# An Arginine-Lined Site on a DUF2202 Protein and Its Minibinder

An arginine projected from a helix in the middle of the binding site on the target, a DUF2202 domain-containing protein from Bacillales. To one side lay a hydrophobic patch, and to the other a polar surface bearing more arginines. All structures and binding outcomes described here were computational predictions rather than measurements.

Target sequence: MHRQFENYGATGALNAASLSLPQMPTYALQDEYLAQARYNNVIGTFGETRTFVQIRAAEMRHIMALLSFFERYQIPLPMDESQNFITTPENLKAAYAQGVQGEIDNIAMYNRFLAFNLPNDIRFIFTQLRNASLNHLAAFERGVARG

Starting binder, 75 residues: SKEEMAARMKQAIKDFPGFTEEELLRIVLVVFLDAFDAKYYEEDEDSDEYTEEELEENKEMREYIKELLKELLAE

Predicted complex (target, then binder):
Amino acid sequence: MHRQFENYGATGALNAASLSLPQMPTYALQDEYLAQARYNNVIGTFGETRTFVQIRAAEMRHIMALLSFFERYQIPLPMDESQNFITTPENLKAAYAQGVQGEIDNIAMYNRFLAFNLPNDIRFIFTQLRNASLNHLAAFERGVARG
Amino acid sequence: SKEEMAARMKQAIKDFPGFTEEELLRIVLVVFLDAFDAKYYEEDEDSDEYTEEELEENKEMREYIKELLKELLAE
């Protein structure tokens, strides 16, 4: 199961030997889908905690913003295959820890993308999404500490 | 502030030429609601429950952003 991430989302972006302009929004969208699927699973398993509900809503608007760039840059829209890659944490503390690791990977992915020479609009949105993930990381870390 | 928000929206309209109203809305919602959410993450150390006030504030902010963008595009 761990190897399922090898070419998907942030893990795919970090494992790729090289990155093209179409690949970067594709990996970003995959990782946002993965985050949303994880949070849906946590909410369905452990209840509607504020942290997971709020961050899930943020992921939804991030997905919507990214979708605009697929049409504009004529990039094929990937299927949402994220359900194939989620795992159910043992308890809520483990769910927060899963969120922490997911945001760390997401931030690393965007930092890799931002090292490239990007069109200004793509650079802008990747910067915004990375900054959001820094805030989400802090929120999930607080969740781990509460446990 | 309202004035700061309007200025940032005007800049986004200028910086994203050719984007439709819907595409611009998606971008400005990210910018402003992510910042709005960050305030709650920093202030709520001992609770993991939404309040009804927080839900309503998010809804009001979202509608305000949408209406302000529409107004600025009509100018």

The central arginine, Arg61, faced the binder's second helix. This helix ran from the target's hydrophobic Phe69 and Phe124 toward its Gln54 and Arg50, ending in an acidic loop. Each mutant was compared with the parent sequence, meaning the best design up to that point.

## 1. Leu29Val, Leu33Trp and Tyr50Ser

On the binder's second helix, Leu29 grazed target Arg61, while Leu33 lay against it and made a backbone hydrogen bond. Tyr50, in the acidic loop, rested on target Val53 and Gln54. Modeling suggested that, upon these mutations, the binder lost much of its affinity.

No reliable complex emerged, and the parent sequence was kept. Tryptophan may have crowded Arg61, or serine may have left Val53 uncovered.

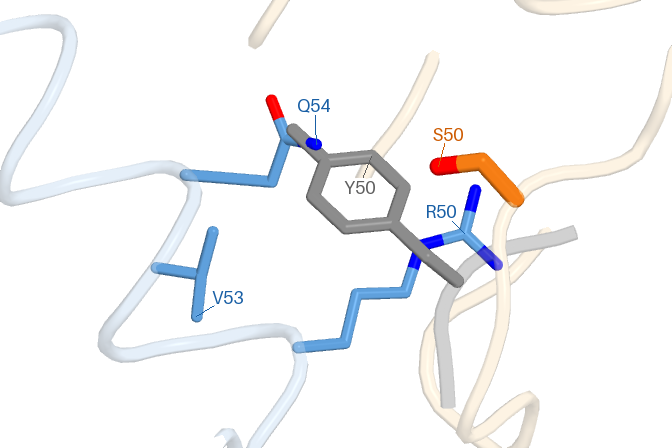
Tyr50Ser beside target Arg50, Val53 and Gln54, with the old side chain in gray, the new one in orange and target residues in blue. Only one of the repeated predictions is pictured each time, with dashes for its possible hydrogen bonds; the text follows the consensus of the predictions, so the two can differ.

## 2. Tyr40His and Asp48Glu

Tyr40, late in the second helix, brushed target Arg50 and Gln54. Loop residue Asp48 touched target Thr49, hydrogen-bonded to Tyr96 and the Arg50 backbone, and formed a salt bridge with Arg146. In this mutant, the binder's predicted hold was essentially unchanged.

His40 skimmed Gln54, and the new glutamate kept only glancing contacts. The aspartate's bonds may have contributed little, as is common for polar contacts that compete with water. Neither mutation was carried forward.

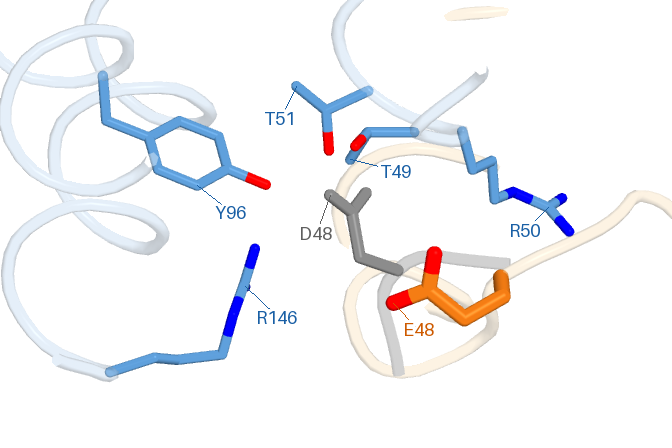
Asp48Glu among target Thr49, Arg50, Tyr96 and Arg146.

## 3. Val30Tyr, Leu33Tyr and Asp44Tyr

Midway along the second helix, Val30 sat against target Arg61 and His62, and Leu33 against Arg61. Loop residue Asp44 paired with target Arg50. Binding was evaluated for three tyrosines in their place, which were predicted to hurt it severely.

The binder could not be placed with confidence, and the mutant was dropped. Crowding near Arg61 and the loss of a salt bridge were both plausible causes.

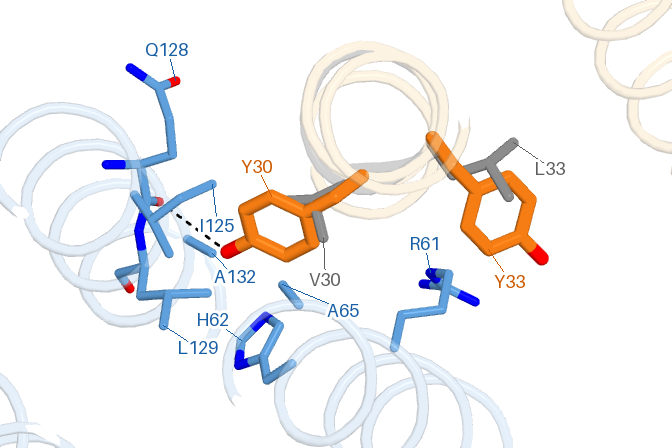
Val30Tyr and Leu33Tyr with target Arg61, His62, Ala65 and Gln128.

## 4. Ile27Leu and Asp34Ser

Ile27 of the second helix contacted target Phe69 and Phe124. Two turns later, Asp34 formed a salt bridge with target Arg61, hydrogen-bonded to His62 and touched Ala132. Modeling suggested that these mutations cost the binder a great deal of affinity.

The mutant had no well-defined binding mode and was set aside. Serine, short and uncharged, probably could not link Arg61 and His62, although leucine's different branching may also have mattered.

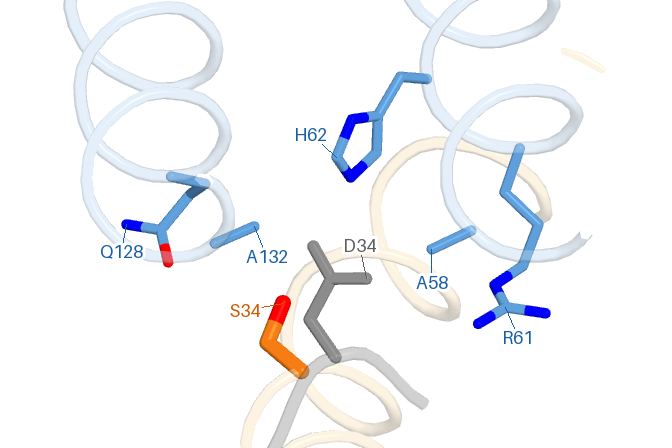
Asp34Ser with target Arg61, His62 and Ala132.

## 5. Arg26Trp, Asp34Tyr and Asp48Tyr

Arg26, early in the second helix, lay across target Met64 and Ala65, hydrogen-bonding to Ser68 and the Met64 backbone. Asp34 and Asp48 paired with target Arg61 and Arg146, respectively. In this mutant, the computed hold on the target was far weaker.

No dependable structure resulted, and the parent sequence stood. The aromatic rings removed two salt bridges and may have been too bulky, but their separate effects were unresolved.

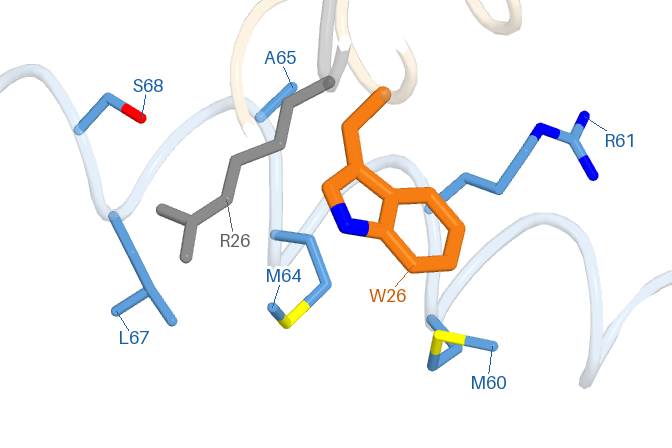
Arg26Trp near target Met64, Ala65 and Ser68.

## 6. Ala38Phe, Asp44Glu and Tyr50Phe

Ala38 of the second helix touched target Asn135. In the loop, Asp44 paired with target Arg50, and Tyr50 covered target Val53 and Gln54. Binding was evaluated for the three mutations together, which hurt it greatly in the prediction.

The binder's position became uncertain, and none was kept. With two conservative changes in the set, the large ring replacing alanine was the likeliest source of trouble, though it was never tested alone.

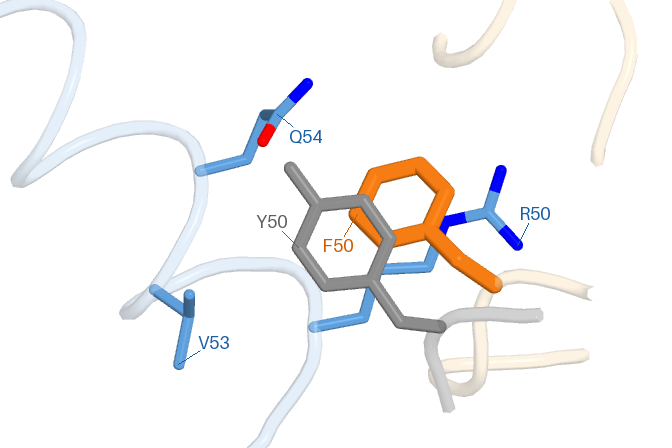
Tyr50Phe beside target Arg50, Val53 and Gln54.

## 7. Glu23Thr

Glu23, near the start of the second helix, touched target Ser68 and formed a salt bridge with Arg72, close to the like-charged Glu71. Modeling suggested that, upon Glu23Thr, the binder lost affinity.

Threonine kept only the Ser68 contact and was not adopted. Attraction to Arg72 apparently outweighed any repulsion from Glu71.

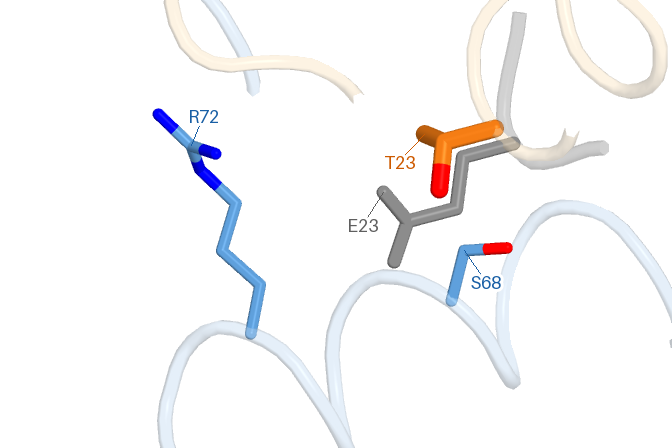
Glu23Thr with target Ser68 and Arg72.

## 8. Gly18Asp and Glu45Trp

Gly18, in the loop before the second helix, made a backbone hydrogen bond to target Arg72. Glu45, in the acidic loop, scarcely reached target Arg142 and Arg146. In this mutant, the binder's modeled hold was about the same.

Asp18 formed a salt bridge with Arg72 and Trp45 leaned on target Arg50, while binder Glu23 lost contact with target Ser68. The gains and losses may have been small or offsetting. The parent sequence was retained.

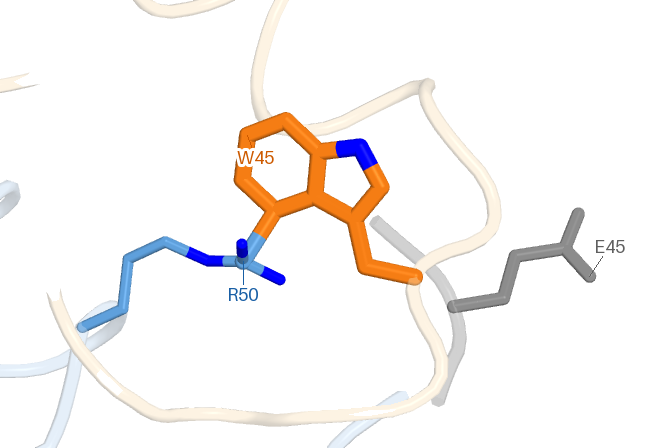
Glu45Trp beside target Arg50, with the old binder superimposed on the new pose.

## 9. Phe16Lys

Phe16, in the loop before the second helix, nestled against target Asp121 and Phe124. Binding was evaluated for Phe16Lys, which was predicted to hurt it badly.

No convincing complex formed, and phenylalanine stayed. Although lysine could in principle pair with Asp121, this single mutation suggested that nonpolar contact with Phe124 mattered more.

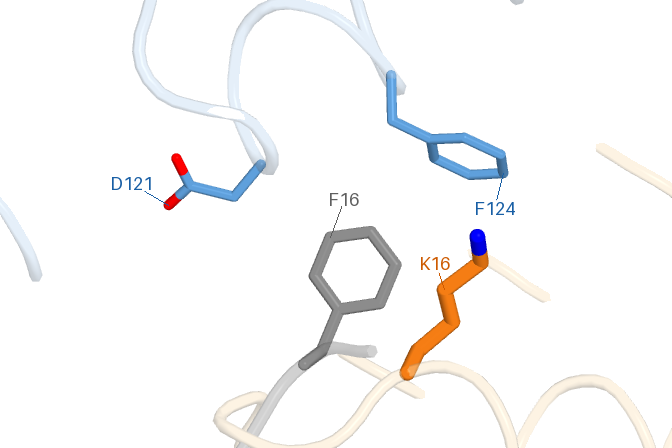
Phe16Lys with target Asp121 and Phe124.

## 10. Phe16Lys and Asp37Val

The same replacement of Phe16, beside target Asp121 and Phe124, came with a mutation of Asp37, a second-helix salt-bridge partner of target Arg61. Modeling suggested that the binder lost most of its hold on the target.

The mutant found no settled position and was discarded. Because Phe16Lys alone had produced a similar result, little could be inferred about valine.

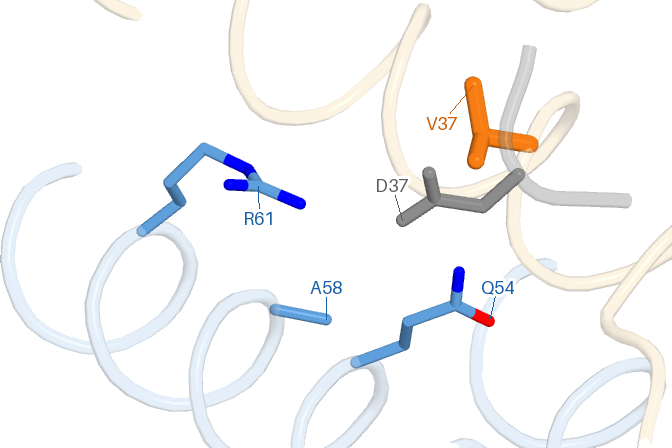
Asp37Val near target Gln54, Ala58 and Arg61.

## 11. Glu43Leu and Glu49Asp

Glu43, at the end of the second helix, had no steady partner on the target, and loop residue Glu49 only brushed target Arg50. In this mutant, the predicted hold was much weaker.

The complex could not be modeled reliably, and both mutations were dropped. The contacts did not explain so large an effect.

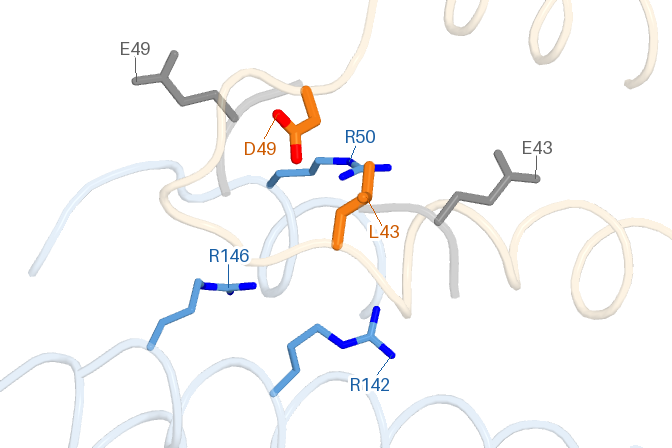
Glu49Asp and Glu43Leu with target Arg50, Arg142 and Arg146, the mutant superimposed on the earlier design's pose.

## 12. Tyr40Gln

Tyr40 of the second helix made only marginal contact with target Arg50 and Gln54. Binding was evaluated for Tyr40Gln, which was predicted to help it.

Gln40 hydrogen-bonded to Gln54, although binder Glu23 lost its contact with target Ser68. A flexible amide could probably reach a bonding geometry that the rings of tyrosine and histidine had not. This mutant became the parent sequence.

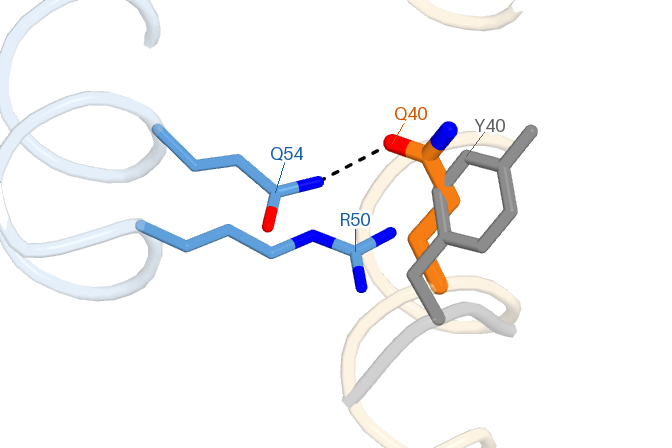
Tyr40Gln with target Arg50 and Gln54.

## 13. Arg26Glu

Binder Arg26 lay over target Met64 and Ala65 and hydrogen-bonded to Ser68 and the Met64 backbone. Modeling suggested that, upon Arg26Glu, affinity fell.

Glutamate still rested on Met64 and Ala65 but made neither bond. Binder Phe19 and Glu23 also lost packing against target Asp121 and Arg72, respectively. The position seemed to favor a long, flexible hydrogen-bond donor, and arginine was retained.

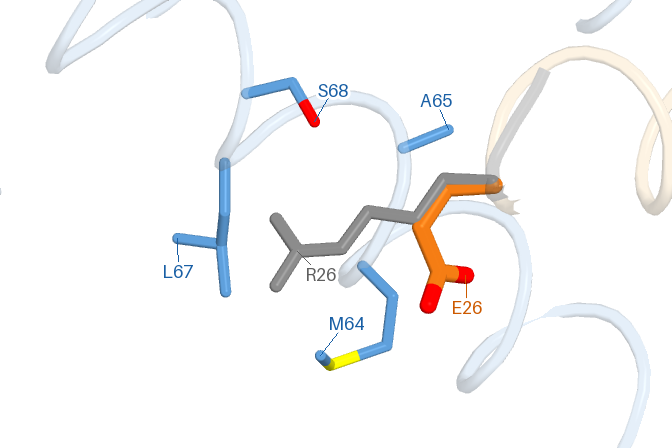
Arg26Glu near target Met64, Ala65 and Ser68.

## 14. Phe19Asp, Leu29Tyr and Val30Phe

Loop residue Phe19 contacted target Phe69, Arg72 and Asp121. On the second helix, Leu29 grazed target Arg61, and Val30 met Arg61 and His62. In this mutant, the expected hold on the target was far weaker.

No trustworthy arrangement was found, and the parent sequence stood. Aspartate may have been repelled by Asp121, and a ring at position 30 may again have been too large, but neither effect was isolated.

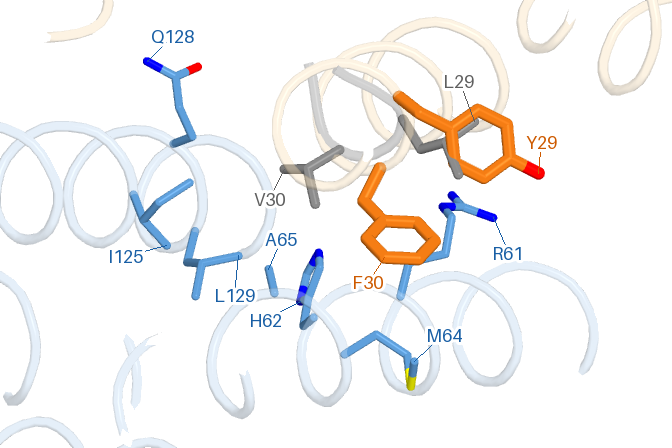
Val30Phe and Leu29Tyr with target Arg61, His62, Met64 and Ile125.

## 15. Phe19Tyr and Leu33Met

Binder Phe19 lay among target Phe69, Arg72 and Asp121, while binder Leu33 flanked target Arg61. Binding was evaluated for this pair of mutations, which helped it in the model.

Tyr19 hydrogen-bonded to Asp121 and stayed against Arg72 but left Phe69. Met33 lay along Arg61 and made a backbone hydrogen bond to it. Binder Ile27 traded target Phe69 for Ile125, while binder Val30 and Asp48 gained packing against target Gln128 and Arg146, respectively. The added hydroxyl, methionine's flexibility or both could have been responsible. Both mutations entered the parent sequence.

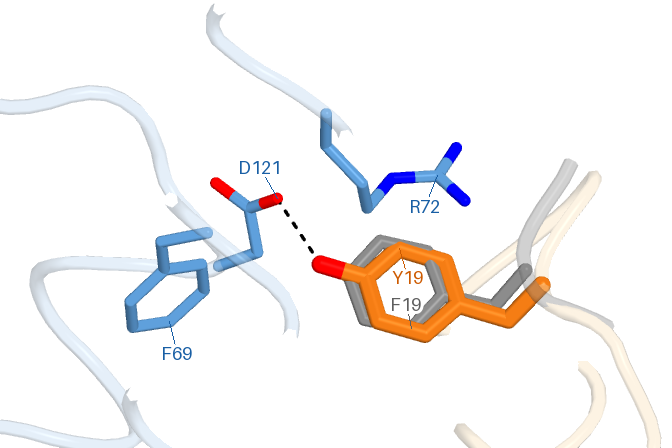
Phe19Tyr among target Phe69, Arg72 and Asp121.

## 16. Lys10Arg

Lys10, on the binder's first helix, made no lasting contact with the target. Modeling suggested that, upon Lys10Arg, the binder retained about the same affinity.

Arginine found no partner either, and a charge-preserving exchange away from the interface presumably altered little. It was not carried forward.

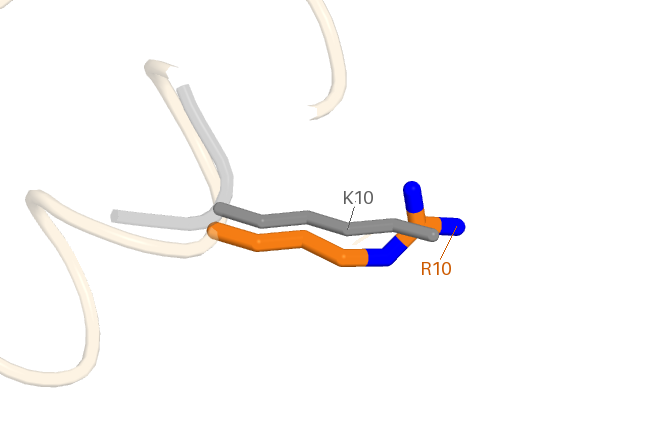
Lys10Arg, with no target residue near enough to be drawn.

## 17. Ala12Ile, Asp37Trp and Tyr41Ser

Ala12 of the first helix had no steady target contact. On the second helix, Asp37 touched target Gln54 and paired with Arg61. Tyr41 lay among target Gln54, Ile55, Asn135, His136 and Ala139, hydrogen-bonding to His136 and, through its backbone, to Arg142. In this mutant, the binder's predicted hold was stronger.

Trp37 spread over target Arg50, Thr51, Gln54 and Ile55. Ser41 hydrogen-bonded to Asn135 and Arg142, and Ile12 just reached target Phe124. Binder Ala38 gained contact with Asn135 and binder Asn58 bonded to Gln54, while Val30 lost contact with target Gln128.

The small serine may have made room for tryptophan to take over the surface around Ile55, although no single mutation could be credited. All three joined the parent sequence.

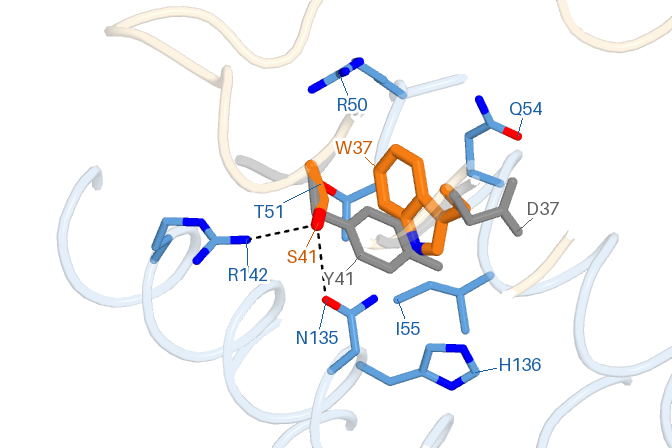
Tyr41Ser and Asp37Trp with target Arg50, Gln54, Ile55, Asn135 and Arg142.

## 18. Trp37Leu and Ser47Glu

Binder Trp37 covered target Arg50, Thr51, Gln54 and Ile55, while loop residue Ser47 lightly touched target Arg146. Binding was evaluated for the two mutations, which were predicted neither to help nor to hurt it appreciably.

Leu37 engaged only Gln54, adding a backbone hydrogen bond, whereas Glu47 reached target Thr49, Leu92 and Tyr96. Binder Ile12 and Glu49 settled against target Phe124 and Glu48, respectively. Binder Asp34 lost packing against target His62 and Ala132, and Gln40 lost its backbone bond to target Arg50. The new contacts may have compensated for the lost ones. The parent sequence was kept.

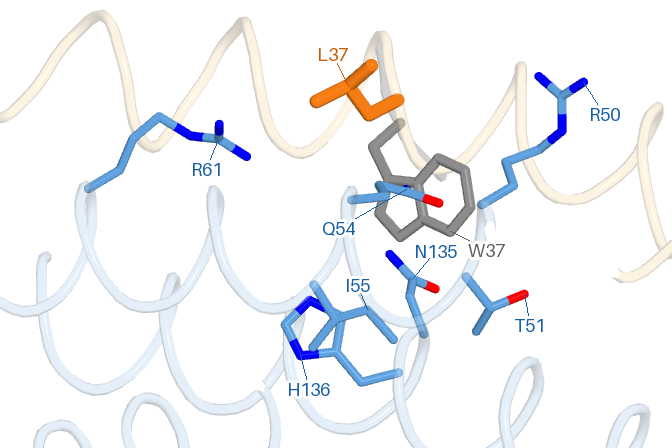
Trp37Leu near target Arg50, Thr51, Gln54 and Ile55.

## The final design and the preferences of the site

The best design was mutant 17, which carried Ala12Ile, Phe19Tyr, Leu33Met, Asp37Trp, Tyr40Gln and Tyr41Ser. It was predicted to bind far better than the starting sequence, through a confidently modeled interface.

Final sequence: SKEEMAARMKQIIKDFPGYTEEELLRIVLVVFMDAFWAKQSEEDEDSDEYTEEELEENKEMREYIKELLKELLAE

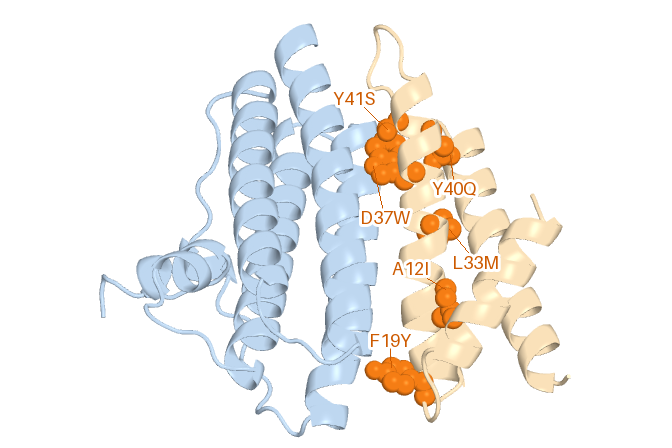
The whole final complex, with the target in pale blue, the binder in pale orange and side chains that differ from the start as orange spheres.

At the hydrophobic end of the site, the predictions favored binder Phe16 against target Phe124, with Ile27 alongside and Tyr19 offering a hydroxyl to target Asp121. Nearby, they favored an acid at binder position 23 for target Arg72, and arginine at 26 to donate hydrogen bonds to target Ser68 and the Met64 backbone.

Around target Arg61 and His62, the favored designs had a compact Val30, a flexible Met33 and a charged Asp34, although the evidence came from combined mutations. At the polar end, the predictions preferred an amide at binder position 40 for target Gln54, and a broad Trp37 together with a small, hydrogen-bonding Ser41. Binder Asp44 and Glu54 paired with target Arg50, while the salt bridge from Asp48 to target Arg146 appeared dispensable.

The clearest changes to avoid were lysine at binder position 16, threonine at 23 and charge reversal at 26, each of which weakened predicted binding on its own. With less certainty, the predictions also argued against removing Asp34 or placing aromatic rings at positions 30, 33, 34 and 38, where the second helix lay close against the target.